Client: The target is CD209 antigen-like protein E from Percomorphaceae: MSCYFKSTERKIWPESKADCQSRGANLVIINNKEEQEFIELNMRGESWIGLTASYKSKTGEHEWEWMDGSPLTEAFWAPGQQDPVHGFSAVCCEIKGKWTRSQSSISKTWICEKLFLTDDIRKIKISE
The starting nanobody, numbered sequentially along its chain, is: QVQLVESGGGLVQPRGSLRLSCAASGFTFFGAILSWYRQAPGKEREMVSTIDFLGSKTNYSDSVKGRFTISRDNAKNTVYLHMNSLKPEDTAVYYCNAITFEEEPWGQGTQVTVSS

In silico complex, binder last:
Amino acid sequence: MSCYFKSTERKIWPESKADCQSRGANLVIINNKEEQEFIELNMRGESWIGLTASYKSKTGEHEWEWMDGSPLTEAFWAPGQQDPVHGFSAVCCEIKGKWTRSQSSISKTWICEKLFLTDDIRKIKISE
Amino acid sequence: QVQLVESGGGLVQPRGSLRLSCAASGFTFFGAILSWYRQAPGKEREMVSTIDFLGSKTNYSDSVKGRFTISRDNAKNTVYLHMNSLKPEDTAVYYCNAITFEEEPWGQGTQVTVSS
């Protein structure tokens, strides 16, 4: 299970990634429609997510991949944004929550996702 | 101020039903993991059920599976525990808990008593 955090500060993409990681989290990975709908309704504004383009020397092409190294499967791009473009290697959610490619050097708010295992949840004690 | 407030507890006969509610304020509810715990007299607290931020992933203790249902209404900042087929062994104080990035708040608890 996951919980989510949206920053009030603005940082460039690499610093936003590092902030999530310092909290034991990652930039958000959106891999299903339910998660995308949550962001569209609840986390307004341009925010960095955990999707980036990497150049693949074997194919000679840039490919999108998530922070955990998983390939892009289900996607929620704003119109005309789905192709990697040189110099636009980071991805944000827009006001309506759809994905837009952007320069990683632009400061934006960001969204972290922290994963909790069910066994960890079972062991939480009431503070006295 | 962060608060969780349980309600809906009471005295019920065996095989009866109750719905517990937990209203949340002062934190971002819809990004949180929500859980119900219970503590019977002389026993340690145990997890009863947990639900993810959308209500799509749930988990239940073996002792309540098939009888209890957790749900959430993010528009009302409320989590529910629907308890059916109640047994005397379900008698406990029921606590609501949230897990957020910043805090893990607890409610004050609501008493559920199933008569023997």

Where do they meet?

Consultant: The site spans the target's strand residues Met1 to Phe5 and Cys112 to Phe116, a helix carrying Phe38, and the tail from Thr118 onward. All structures and binding outcomes here come from computation, not experiment.

Client: What about a variant with glutamine in place of the binder's Phe30, valine in place of Thr50 and glutamine in place of Asn59?

Consultant: It is expected to hurt, and the model cannot place it reliably. Losing Phe30's ring against target Phe38 and Asn42 may matter, but the edits cannot be separated.

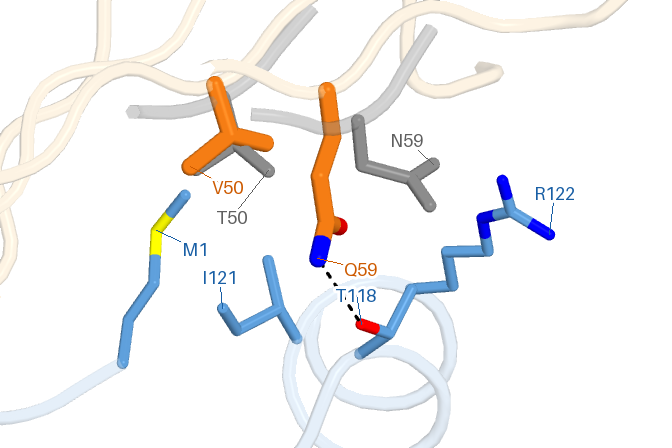
Glutamine 59 and valine 50 near target Met1, Thr118, Ile121 and Arg122, with old side chains gray, new ones orange and target residues blue. Dashes in these pictures mark polar contacts in a single prediction; some don't hold up in repeat predictions, and the text doesn't count them.

Client: Methionine in place of Asn59?

Consultant: That is predicted to be harmless, but no gain. A hydrogen bond to target Arg122 gives way to nonpolar contact with Met1 and Ile121, perhaps an even trade. The starting design stays.

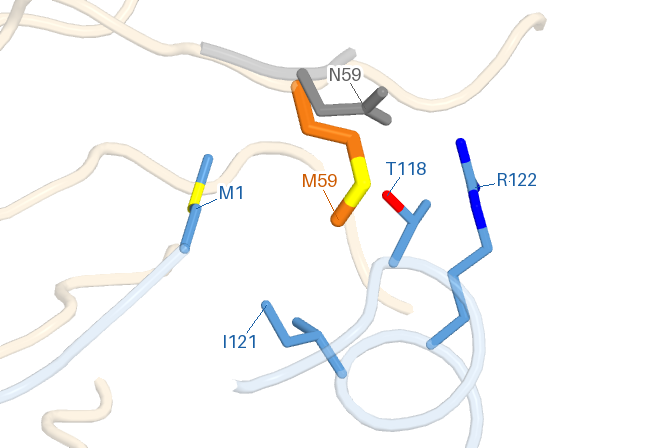
Methionine 59 with target Met1, Thr118, Ile121 and Arg122.

Client: Alanine in place of Gly31, and threonine in place of Ser56?

Consultant: The prediction is about level, so neither is kept. Alanine preserves the backbone hydrogen bond with target Tyr4 and adds packing there; position 56 stays off the interface.

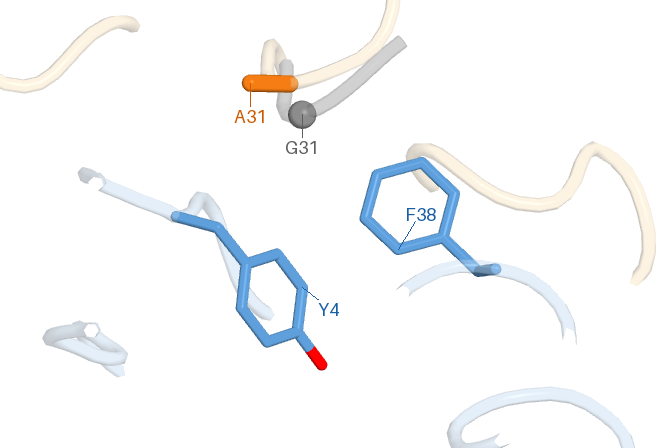
Alanine 31 with target Tyr4 and Phe38.

Client: Proline in place of Ser35, and glycine in place of Thr100?

Consultant: This comes out ahead in the prediction and becomes the running best. Neither position touches much, so the effect may be indirect: binder Tyr37 gains a hydrogen bond to target Ile124's backbone, and binder Asn97 now rests against target Lys125.

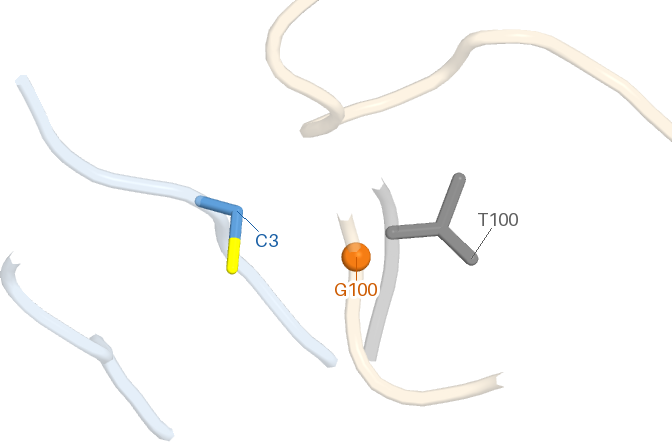
Glycine 100 near target Cys3.

Client: Alanine in place of Gly31, asparagine in place of Phe53 and isoleucine in place of Lys57?

Consultant: Together they are expected to hurt badly, leaving no dependable pose. Phe53 lies against target Tyr4 and Phe38, while Lys57 only grazes Met1, but that does not identify a culprit.

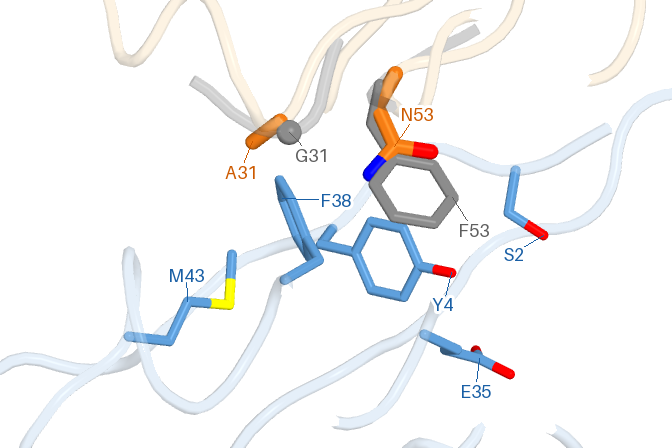
Alanine 31 and asparagine 53 near target Tyr4 and Phe38.

Client: Histidine in place of Phe30, aspartate in place of Thr50 and proline in place of Asp52?

Consultant: The variant falls far behind in the prediction, with no trustworthy placement. Plausibly, charge suits Thr50's nonpolar spot by target Met1 and Ile121 poorly, or histidine covers target Phe38 less well.

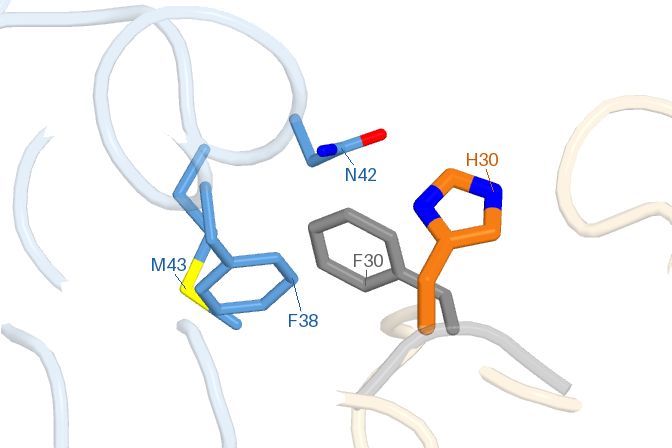
Histidine 30 with target Phe38, Asn42 and Met43.

Client: Leucine in place of Ile51?

Consultant: No real change is expected, and it is not adopted. Both isomers merely brush target Met1.

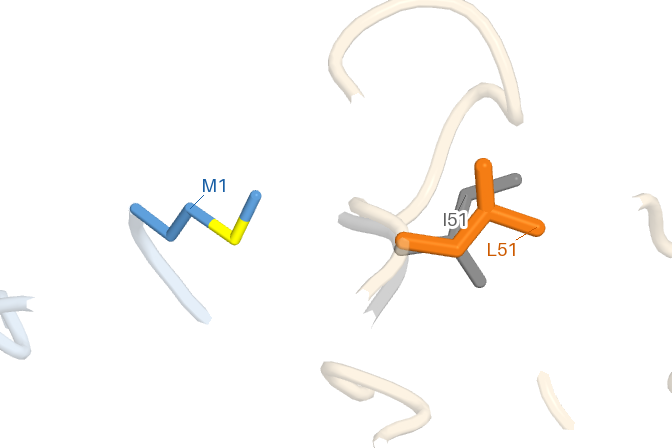
Leucine 51 near target Met1.

Client: Arginine in place of Leu54, isoleucine in place of Thr58 and alanine in place of Phe101?

Consultant: That is predicted to be very harmful, and the pose becomes uncertain. Alanine probably cannot fill Phe101's pocket, which includes target Cys3, Phe5, Arg23 and Cys112, though Leu54's packing on target Glu34 and Phe38 is also at stake.

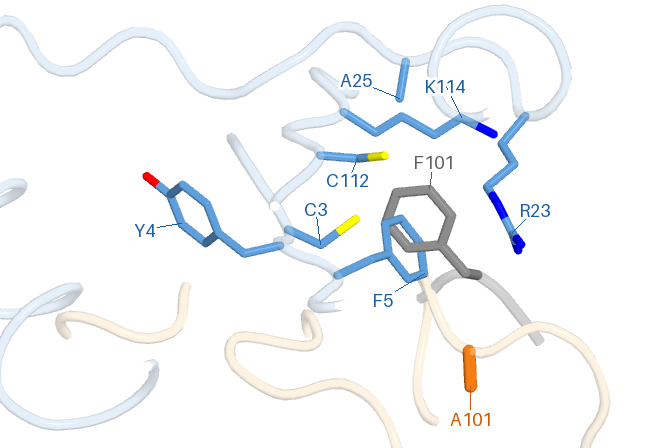
Alanine 101 with target Cys3, Phe5, Arg23 and Cys112.

Client: Alanine in place of Gly31, asparagine in place of Phe53 and leucine in place of Asn59?

Consultant: This set is expected to help, and becomes the running best. Asn53 still meets target Tyr4 and Phe38, while Leu59 settles on target Met1 and Thr118, which asparagine by now hardly reaches. The earlier variant with Ala31 and Asn53 differs only at 57 and 59, so Ile57 may harm, Leu59 may rescue, or both.

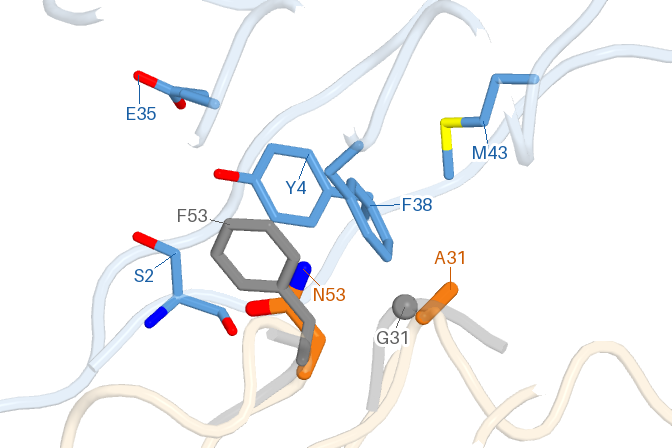
Asparagine 53 and alanine 31 near target Tyr4 and Phe38.

Client: Phenylalanine in place of Ile33, and tyrosine in place of Phe101?

Consultant: The pair is predicted to be severely harmful, with no reliable pose. Ile33 fits against target Met1, Ser2 and Phe116, where a ring may crowd; tyrosine's hydroxyl could also disturb the pocket around 101.

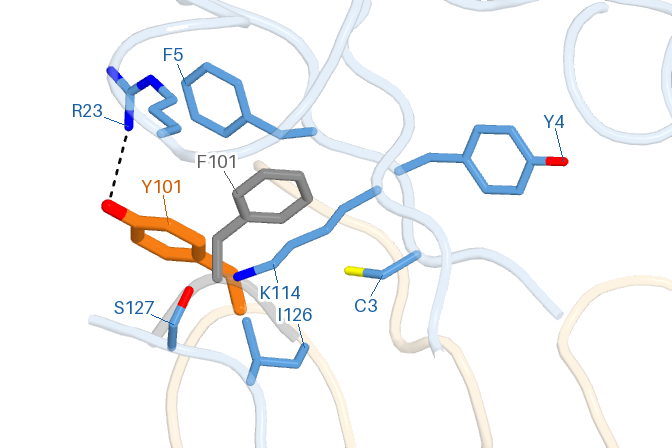
Tyrosine 101 with target Cys3, Tyr4, Phe5 and Arg23.

Client: Arginine in place of Ile99?

Consultant: It comes out behind in the prediction. Arginine keeps contact with target Phe116 and hydrogen-bonds to the backbone of Asp120 and Lys123, but loses Ile124. Nonpolar packing seems worth more here than those bonds.

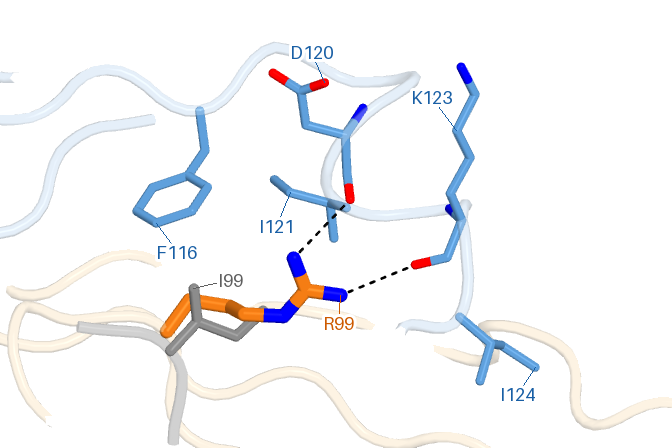
Arginine 99 with target Phe116, Asp120, Lys123 and Ile124.

Client: Tyrosine in place of Phe30, and arginine in place of Asn97?

Consultant: The expected effect is neutral, so the running best stands. Tyrosine keeps a ring on target Phe38 and bonds to Asn42's backbone, while arginine gives up Asn97's hydrogen bond to target Lys125. Gain and loss may cancel.

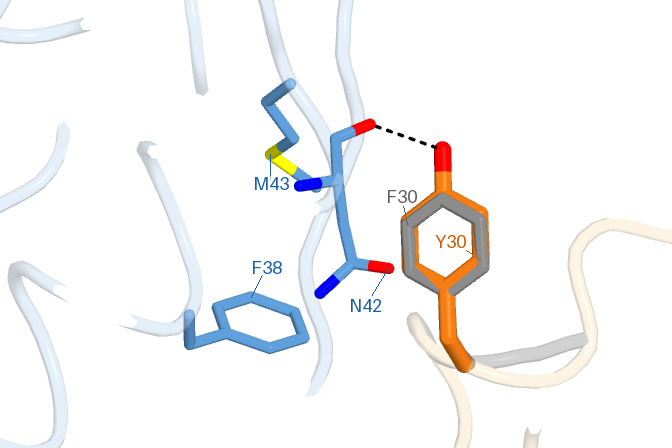
Tyrosine 30 with target Phe38, Asn42 and Met43.

Client: Serine in place of Phe30, and asparagine in place of Leu59?

Consultant: The prediction puts this far behind, without a credible pose. Both edits remove hydrophobic cover, from target Phe38 and Met1 respectively. Earlier designs tolerate Asn59, which casts more suspicion on serine.

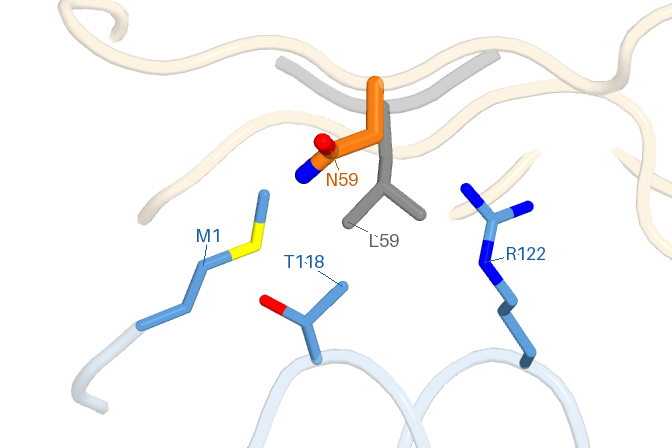
Asparagine 59 near target Met1, Thr118 and Arg122, with the variant laid onto the earlier design's pose.

Client: Serine in place of Gly100, and tyrosine in place of Phe101?

Consultant: These are expected to hurt. Tyrosine keeps target Phe5, Arg23, Ala25 and Cys112 but loses Cys3, Tyr4 and Lys114. Its hydroxyl may shift the ring, or serine may restrict the loop.

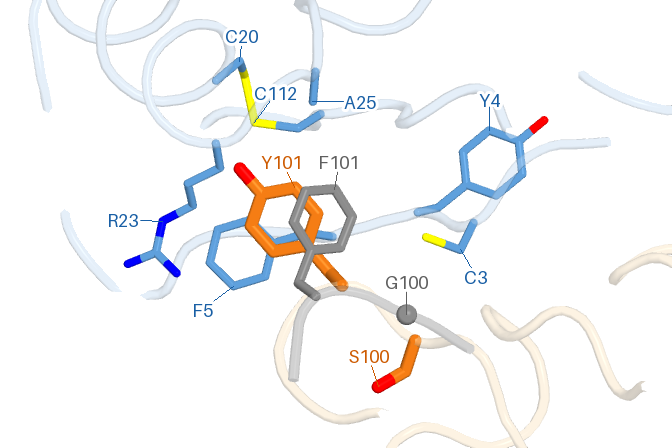
Tyrosine 101 and serine 100 near target Cys3, Phe5, Arg23 and Cys112.

Client: Serine in place of Pro35?

Consultant: The reversion is predicted to be helpful and becomes the running best. Neither residue holds the target, but binder Leu59 gains target Ile121, and binder Tyr60's backbone bonds to target Arg122. Serine may suit the nanobody's strand better, suggesting that Gly100 drives the earlier paired gain.

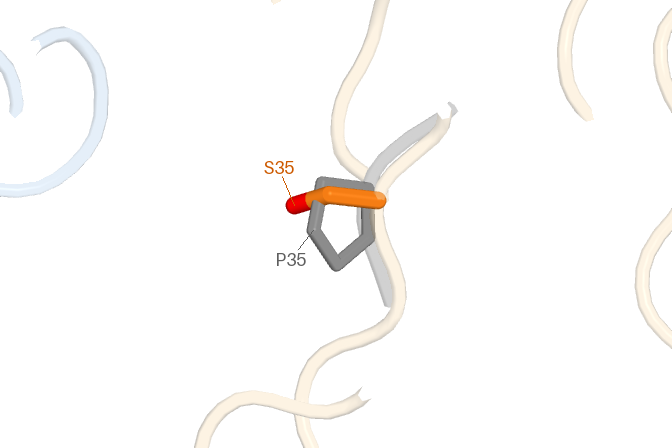
Serine 35, with no target residue close enough to draw.

Client: Leucine in place of Ile51, and phenylalanine in place of Asp52?

Consultant: This comes out far behind in the prediction and cannot be placed with confidence. Leu51 alone is neutral in an earlier design, so the likelier problem is a bulky ring where Asp52 meets target Met1.

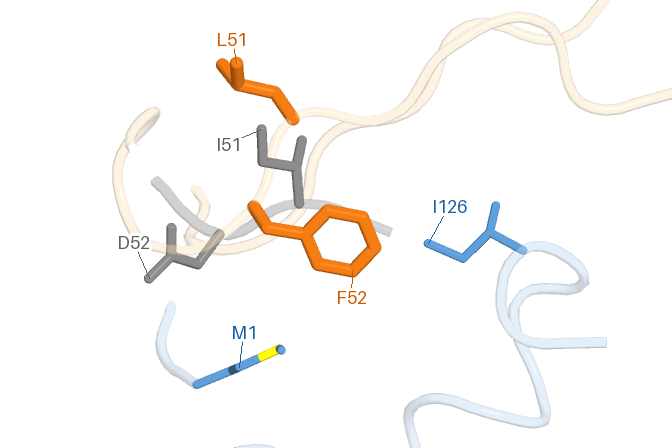
Phenylalanine 52 and leucine 51 with target Met1 and Ile126.

Client: Leucine in place of Phe30, glycine in place of Ala31 and glycine in place of Glu103?

Consultant: They are expected to hurt greatly. Leucine still reaches target Phe38 and Asn42, but Gly31 loses the packing on target Tyr4, and binder Tyr37 and Asn97 let go of target Lys125. No single edit can be blamed.

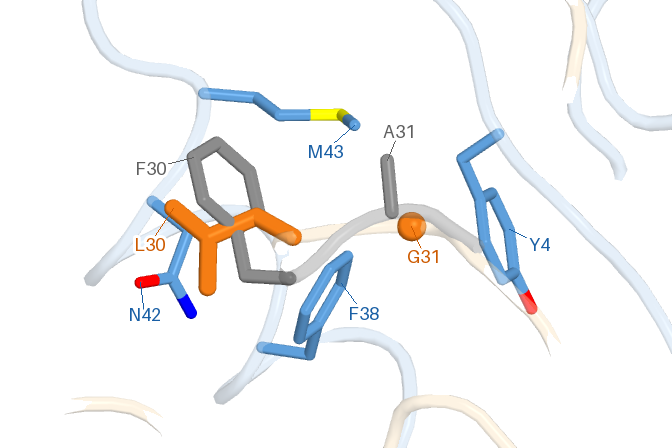
Glycine 31 and leucine 30 near target Tyr4, Phe38 and Asn42.

Client: Which design is best overall?

Consultant: The one with Ser35 restored, carrying Ala31, Asn53, Leu59 and Gly100. It comes out far ahead of the start in the prediction, with a confidently modelled interface: QVQLVESGGGLVQPRGSLRLSCAASGFTFFAAILSWYRQAPGKEREMVSTIDNLGSKTLYSDSVKGRFTISRDNAKNTVYLHMNSLKPEDTAVYYCNAIGFEEEPWGQGTQVTVSS

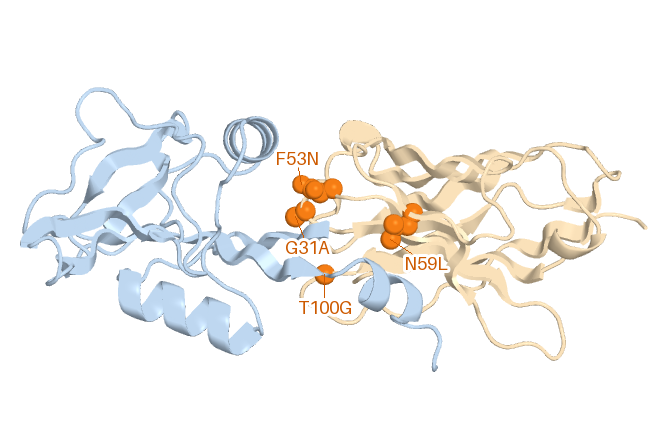
The final complex, with the target pale blue, the binder pale orange and side chains differing from the start as orange spheres.

Client: What does this target want from a binder?

Consultant: The predictions favor phenylalanine at binder position 101, in the pocket by target Cys3, Phe5 and Cys112, with glycine beside it, and an aromatic ring at 30 over target Phe38. They favor aliphatic side chains at 33 and 99 against target Phe116, at 54 by Phe38, and at 59 over Met1 and Ile121. Small Ala31 pairs with target Tyr4's backbone, while binder Tyr37 and Asn97 hydrogen-bond to the tail. Position 53 need not be aromatic.

They argue against proline at 35 and arginine at 99. Less certainly, since these edits come in combinations, they disfavor bulky rings at 33 or 52, nonaromatic or strongly polar residues at 30, and alanine or tyrosine at 101.